Biochemist: What are the two sequences?

Structural biologist: The target is a PIN domain-containing protein from Lentisphaera: MNILLDTHAFICFSSNQMDKLSQKAISSFLGINNEIFLSKASIWEMAIKINIGKIRLSKSVESLISTAVKNNIKILNTELKHILNYQKLKLHHNDPFDRLIISSAYSEQMKIISCDEKFSLYEEIVDIIW

The starting design is a 75-residue minibinder: SSAEALEMLLFMRAIYKQEKNLPDEEDDWWWDWFFQLFGEGGLPYPDYSPEEREAKKEEIGETLDRLIAEYEALQ

Predicted complex (target, then binder):
């Protein structure tokens, strides 16, 4: 199955912070028949938040992405249909980049790995793994 | 590419339209981002009065509309 990581889950996996991940998230990430994706929106979110001082990472974004690609994580490009579906989402989550991740997964029929409680409010349209 | 720039501008305008009439919240980091991109002086929240802040948000909306039209013309 195709699985999209939210930004926080990606940071945990790429930084080897396994104690912050549920067993279900880990087993889904490692599943042989699963393809793991990172949205380009998450890359933008990390880069922007670092630049404006909202987050600090132990490794550069470039290093995290390089490691992710070496581990067969695929990059999901943002497409117009993701943005159009984003505009139709209920505003349960206040962060627009998280809503774009949700709309992208909905548009591409992907599941999402996320521990964020606000993602579960979208379970009518997207399956959330945690 | 100009297509990728257009997609980001459309997303920024979608954020703008959803957020412009909502009350400010403590972690509205996307407004800090917009003010840094389109504001003078490079500070996320200069000491604007409420009226000045709303005028600046309107300028951002106008700039986004103009840039989108320019990038659409390049397609």
């Amino acid at each position: 199955m195709n699985i999209l990581l939210d930004t926080h889950a990606f940071i945990c996996f790429s930084s080897n912070q396994m104690d912050k991940l549920s067993q279900k998230a880990i087993s889904s990430f490692l599943g042989i028949n699963n393809e793991i994706f990172l949205s380009k929106a998450s890359i933008w979110e990390m880069a922007i938040k670092i630049n404006i001082g909202k987050i600090r990472l132990s490794k550069s974004v470039e290093s995290l992405i390089s490691t992710a690609v070496k581990n067969n994580i695929k990059i999901l490009n943002t497409e117009l249909k993701h943005i159009l579906n984003y505009q139709k989402l209920k505003l349960h989550h206040n962060d627009p980049f998280d809503r774009l991740i949700i709309s992208s997964a909905y548009s591409e029929q992907m599941k999402i790995i996320s521990c964020d409680e606000k993602f579960s409010l979208y379970e009518e349209i997207v399956d959330i793994i945690w | 590419s100009s297509a990728e720039a257009l997609e980001m501008l459309l997303f920024m305008r979608a954020i703008y339209k959803q957020e412009k009439n909502l009350p400010d919240e403590e972690d509205d980091w996307w407004w800090d981002w917009f003010f840094q991109l389109f504001g003078e002086g490079g500070l996320p929240y200069p000491d604007y009065s409420p009226e000045e802040r709303e005028a600046k948000k309107e300028e951002i909306g106008e700039t986004l509309d103009r840039l989108i039209a320019e990038y659409e013309a390049l397609q």

All structures and binding effects here are predicted from computer-generated interfaces, not measured.

Biochemist: What does the site look like?

Structural biologist: It is largely helical. The target's W44, I48, I83, Y86, P96, F97 and L100 form a nonpolar surface, bordered by polar residues such as K40, K54, D95 and R99. The binder covers it with its first two helices.

Biochemist: My colleague thinks I15->Y binds more poorly than the starting design. Is that true?

Structural biologist: Yes, predicted binding is weaker. The binder's I15, in helix 1, rests against the target's P96, whereas the mutant has no reliable placement. Tyrosine may be too bulky there. The starting design remains the current lead.

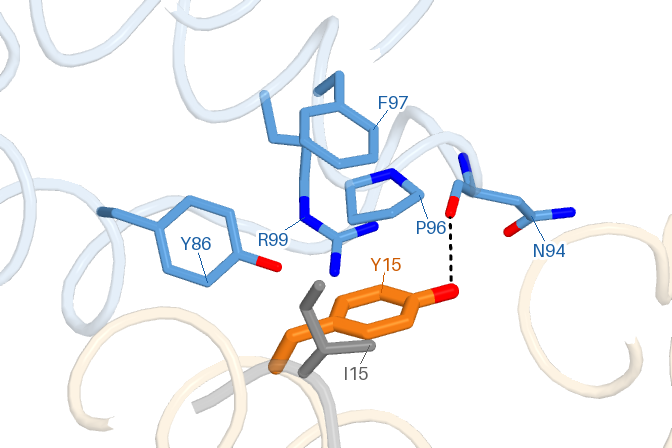
I15->Y near the target's P96, F97 and R99, with the old side chain gray, the new one orange and target residues blue. In every panel, a dashed line is a polar contact in that particular model; the description keeps to bonds found in a majority of the models.

Biochemist: True or false: E7->I + M8->F + W33->F makes a weaker binder.

Structural biologist: False, it is predicted to be far stronger. In helix 1, I7 keeps the glutamate's contact with the target's T78 and also reaches L80, while F8 replaces methionine against the target's W44, which the binder's F11 now meets too. In helix 2, F33 keeps the target's I48 but gives up F97, and the binder's W29 loses its hydrogen bond and packing with D95. Better nonpolar coverage probably outweighs those losses, though this mutant alone cannot divide the credit. It becomes the current lead.

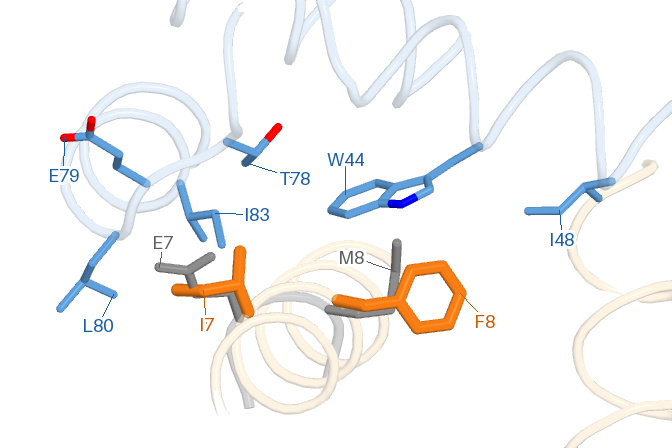
E7->I and M8->F beside the target's W44, T78 and L80.

Biochemist: Does Q18->L strengthen the hold on the target?

Structural biologist: No, modelled binding gets much weaker. The binder's Q18, in helix 1, lies against the target's Y86 and hydrogen-bonds to both Y86 and R99. Leucine preserves the packing but cannot make those bonds, which likely explains the loss.

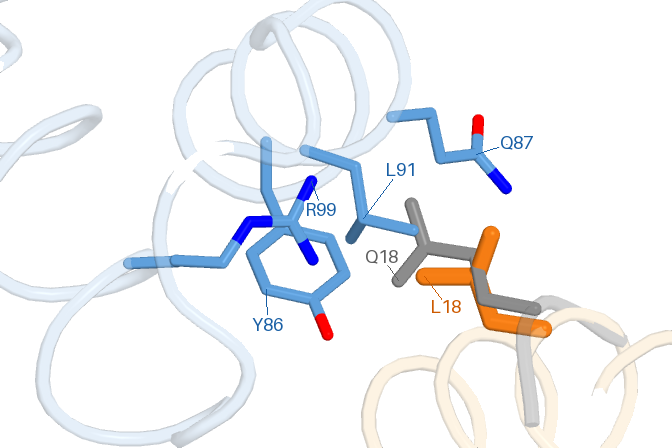
Q18->L with the target's Y86 and R99.

Biochemist: How would you characterise the impact of E25->Y + W29->Y + W30->K on the bound state?

Structural biologist: Its predicted stability is about the same. The binder's loop residue E25 only grazes the target's N94, and Y25 finds no lasting partner. In helix 2, Y29 retains the target's K49, I52 and K54, loses I48 and F97, and gains a hydrogen bond to D95. K30 contacts P96, as tryptophan does. Gains and losses may cancel, and the current lead stays.

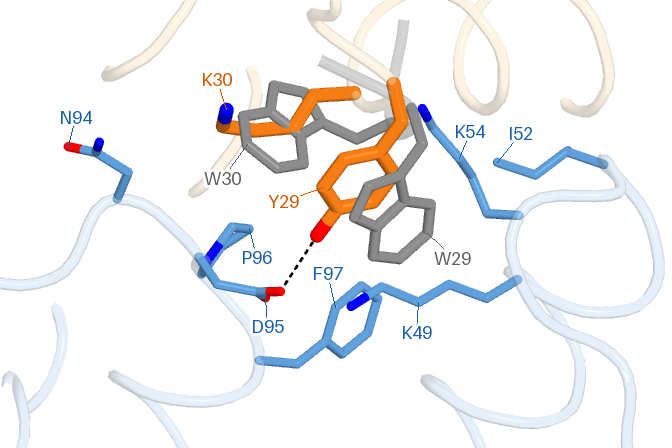
W29->Y and W30->K near the target's I52, K54, D95 and P96.

Biochemist: Is my colleague right that F11->I + Q18->L + E25->N binds less well than the current lead?

Structural biologist: Yes, far less well by prediction, with no dependable binding arrangement. The binder's F11, in helix 1, sits among the target's W44, I83, Y86, P96, F97 and L100, a space isoleucine might underfill. But Q18->L is very costly alone, so I cannot assign blame to position 11 or the peripheral position 25.

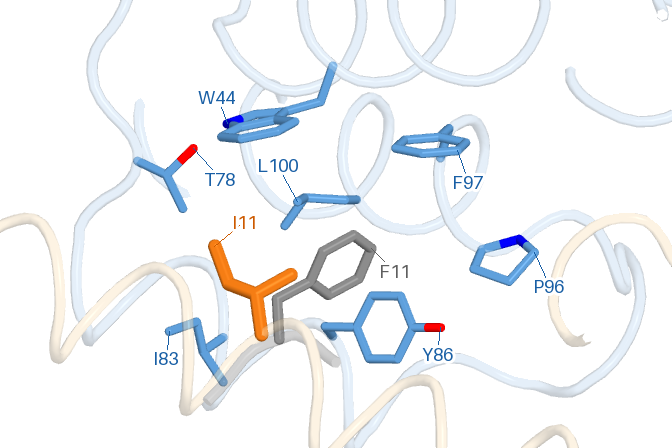
F11->I among the target's W44, I83, Y86, F97 and L100.

Biochemist: True or false: A14->K weakens binding.

Structural biologist: True, the predicted loss is large, and the binder's placement becomes uncertain. Its A14, in helix 1, nestles against the target's Y86 and Q87. Lysine may bring a charge into a spot too sheltered to solvate it.

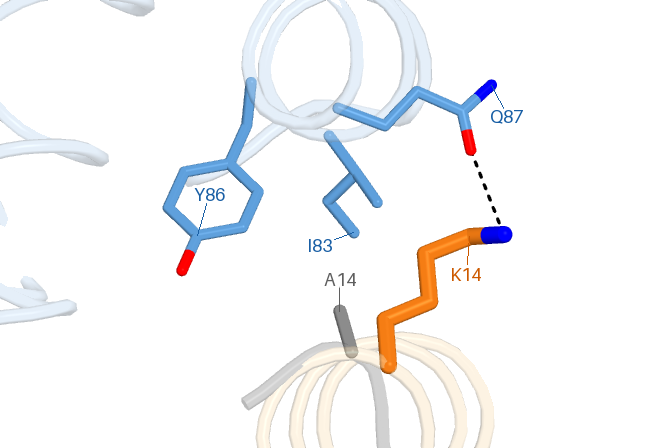
A14->K facing the target's I83, Y86 and Q87.

Biochemist: Does A14->P tighten the grip?

Structural biologist: No, binding is expected to fall sharply, again without a trustworthy pose. Proline lacks the backbone NH that a helix needs, so it could distort helix 1 just where alanine meets the target's Y86 and Q87.

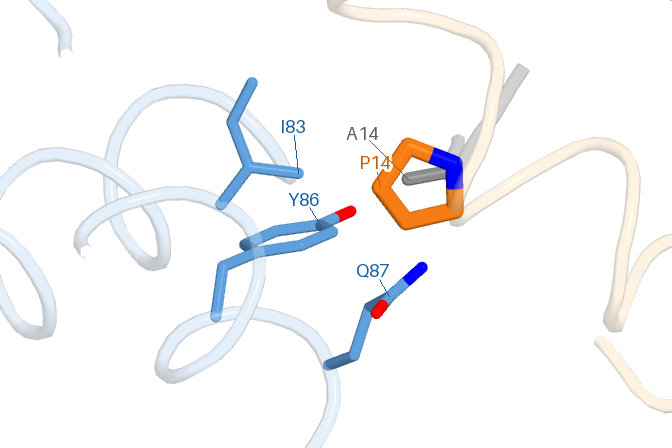
A14->P laid onto the current lead's pose, beside the target's I83, Y86 and Q87.

Biochemist: What does I7->S do to the bound state?

Structural biologist: It strongly destabilises the modelled complex, leaving no clear pose. The binder's I7 covers the target's T78 and L80. Serine is short and polar, and presumably cannot replace that hydrophobic contact.

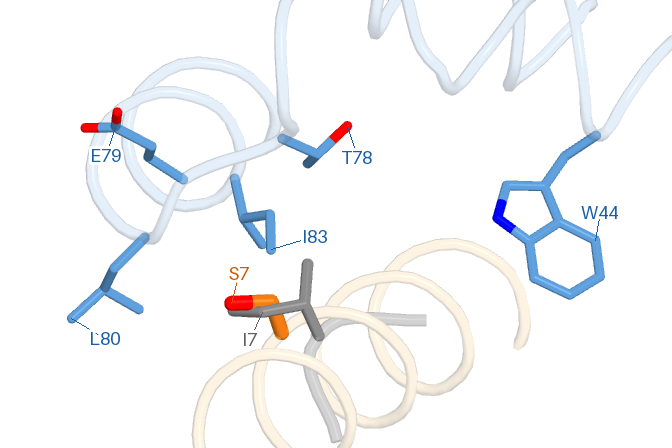
I7->S near the target's T78, L80 and I83.

Biochemist: My colleague expects A14->M + E19->Q + E25->D to bind more poorly than the current lead. Do you agree?

Structural biologist: Yes, predicted binding is weaker. M14 keeps the target's Y86 and Q87 and adds I83, so a longer uncharged side chain can apparently fit. However, neutralising the binder's E19, in helix 1, removes its salt bridge to the target's R99, and D25 makes no stable contact. The lost charge pair is a plausible cause, but no mutant tests it separately.

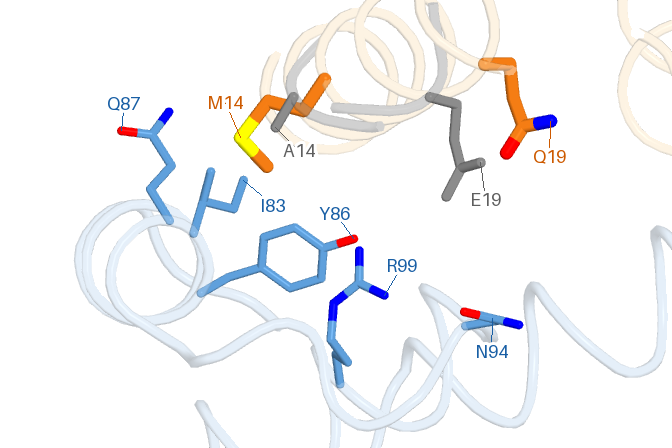
A14->M and E19->Q with the target's I83, Y86, Q87 and R99.

Biochemist: True or false: Q18->W + E25->G + Q36->F gives a weaker binder.

Structural biologist: True, much weaker in the prediction, with no convincing pose. Tryptophan is unlikely to reproduce glutamine's hydrogen bonds to the target's Y86 and R99. The binder's E25 only brushes N94, and its Q36, in helix 2, only skims N51 and I52. I suspect position 18, although the other substitutions could contribute.

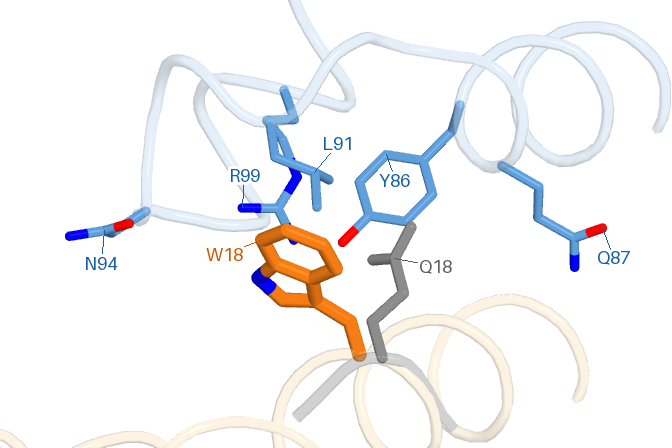
Q18->W near the target's Y86, L91 and R99.

Biochemist: Does I7->E improve binding?

Structural biologist: No, computed binding drops steeply and the pose becomes unreliable. This restores the starting glutamate alone, isolating isoleucine's value in the current lead. As with serine, a polar group seems a poor substitute against the target's T78 and L80, and its nearby E79 might repel the added charge.

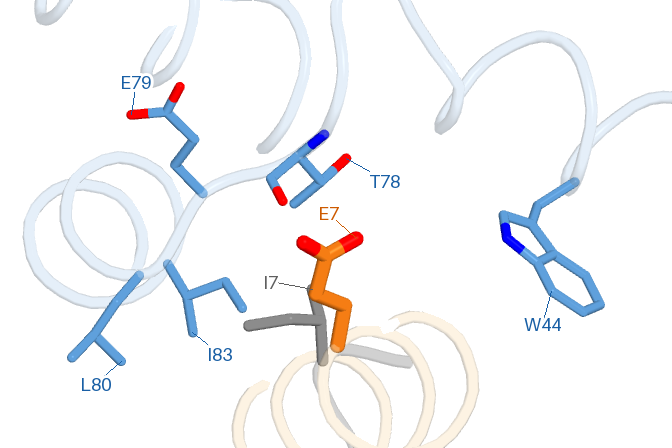
I7->E beside the target's T78, E79 and L80.

Biochemist: How does F8->K affect the bound state?

Structural biologist: The prediction is a large destabilisation, with no settled placement. The binder's F8 lies against the target's W44. Lysine can interact with aromatic rings, but here a flexible, charged chain seems unable to replace a broad nonpolar one.

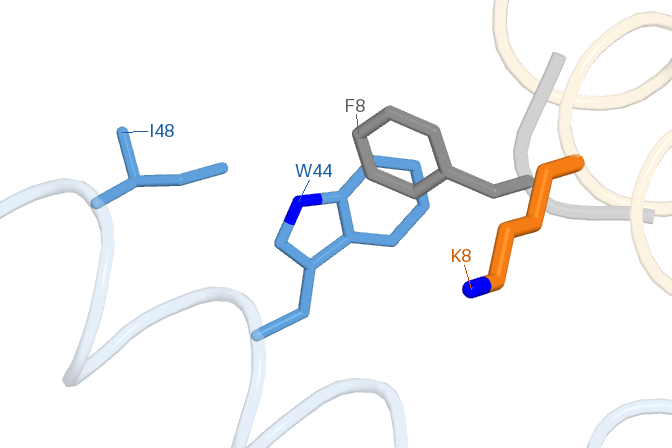
F8->K with the target's W44 and I48.

Biochemist: Is it true, as my colleague thinks, that W29->R binds more poorly than the current lead?

Structural biologist: Yes, it is predicted to bind far more poorly, and its pose is doubtful. The binder's W29 spans the target's I48, K49, I52, K54 and F97. Arginine offers less nonpolar surface and would bring positive charge near those lysines.

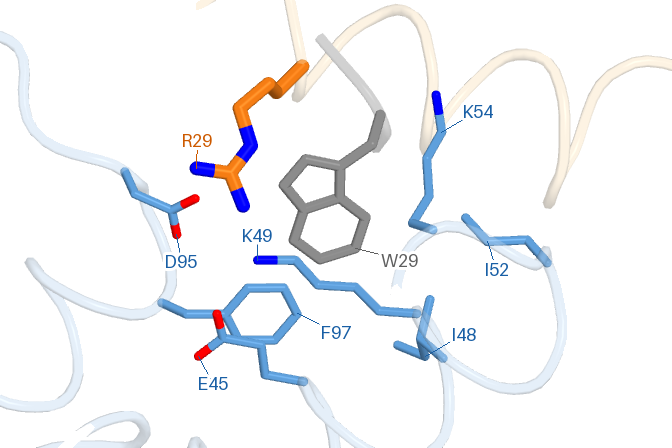
W29->R among the target's I48, K49, I52, K54 and F97.

Biochemist: True or false: W29->D weakens the interaction.

Structural biologist: True, by a wide predicted margin. D29 forms a salt bridge with the target's K54, and the binder's Q18 gains contact with L91, but position 29 loses I48, K49, I52 and F97. Both charges fare badly, while tyrosine is tolerated in combination, which suggests that aromatic coverage matters most.

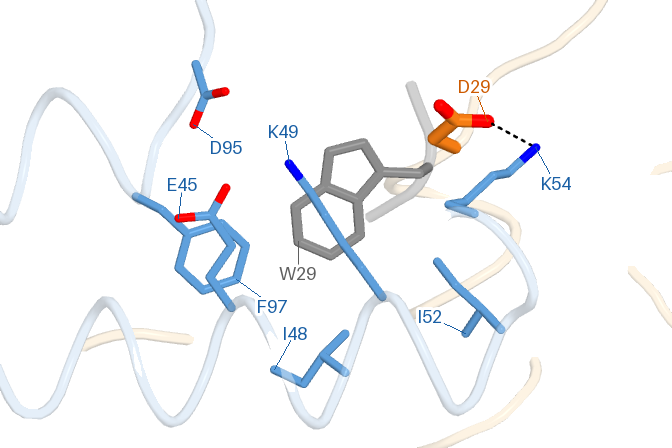
W29->D near the target's K54, I48, I52 and F97.

Biochemist: Does G39->V strengthen the hold?

Structural biologist: Yes, predicted binding improves, and this becomes the current lead. Neither glycine nor valine at this helix 2 position keeps contact with the target. Elsewhere, the binder's W29 regains its hydrogen bond to the target's D95, while F11 loses P96. Valine might steady the helix, but the contacts do not establish a cause.

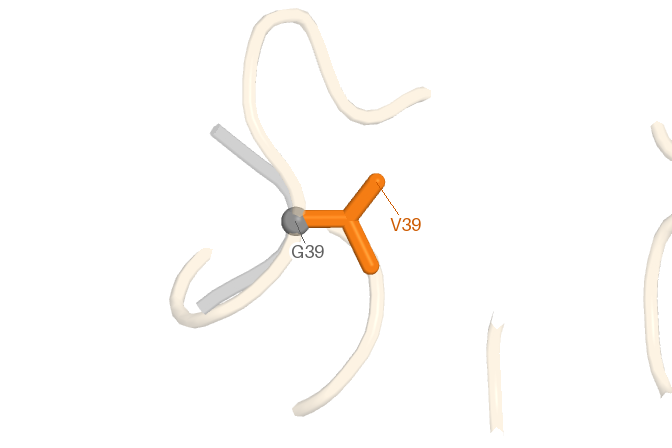
G39->V, with no target residue close enough to draw.

Biochemist: How would you characterise the effect of Y45->A on the complex?

Structural biologist: The modelled complex is stabilised, so this substitution also enters the current lead. The binder's position 45 is in a loop, without sustained target contact before or after. Yet its W29 now packs against the target's D95, F33 reaches I52, and Q36 hydrogen-bonds to N51. The effect seems indirect, perhaps a repositioning of helix 2.

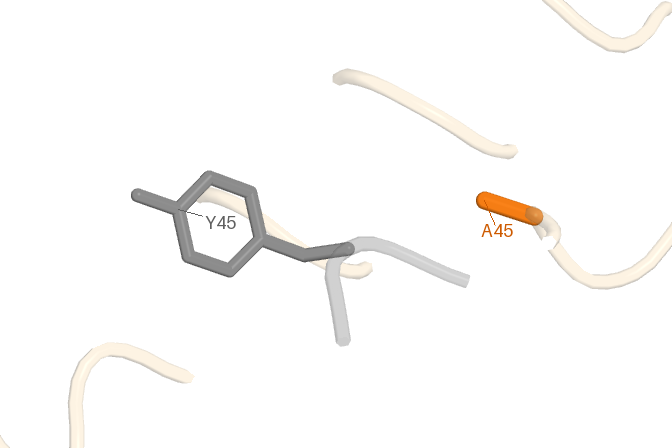
Y45->A, with the old binder laid onto the new pose and no target residue near enough to draw.

Biochemist: Which design is best overall?

Structural biologist: The one carrying E7->I + M8->F + W33->F + G39->V + Y45->A. It has a confidently modelled interface and far stronger predicted binding than the start. Its sequence is: SSAEALIFLLFMRAIYKQEKNLPDEEDDWWWDFFFQLFVEGGLPAPDYSPEEREAKKEEIGETLDRLIAEYEALQ

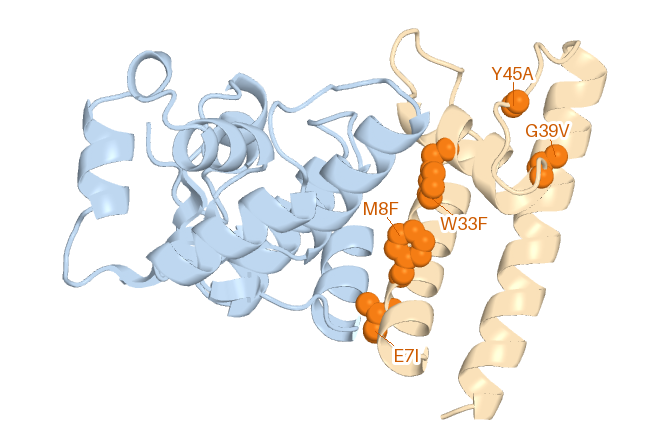
The whole final complex, with the target pale blue, the binder pale orange and side chains that differ from the start as orange spheres.

Biochemist: So what does this target want from a binder?

Structural biologist: The predictions favor a nonpolar centre with well-matched polar edges. On helix 1, that means isoleucine at 7 by the target's T78, phenylalanine at 8 against W44, alanine at 14 by Y86 and Q87, and isoleucine at 15 over P96. The binder's F11 occupies the central patch, although it is never changed alone. On helix 2, they favor an aromatic at 29 across the target's I52 and K54, with F33 alongside on I48.

At the edge, they favor glutamine at 18, hydrogen-bonding to the target's Y86 and R99, and probably glutamate at 19, paired with R99. Away from the interface, valine at 39 and alanine at 45 are preferred for less certain reasons.

They disfavor serine or glutamate at 7, lysine at 8 or 14, proline at 14, tyrosine at 15 and the loss of hydrogen bonding at 18. At 29, they disfavor trading the ring for either charge, even when that buys a salt bridge.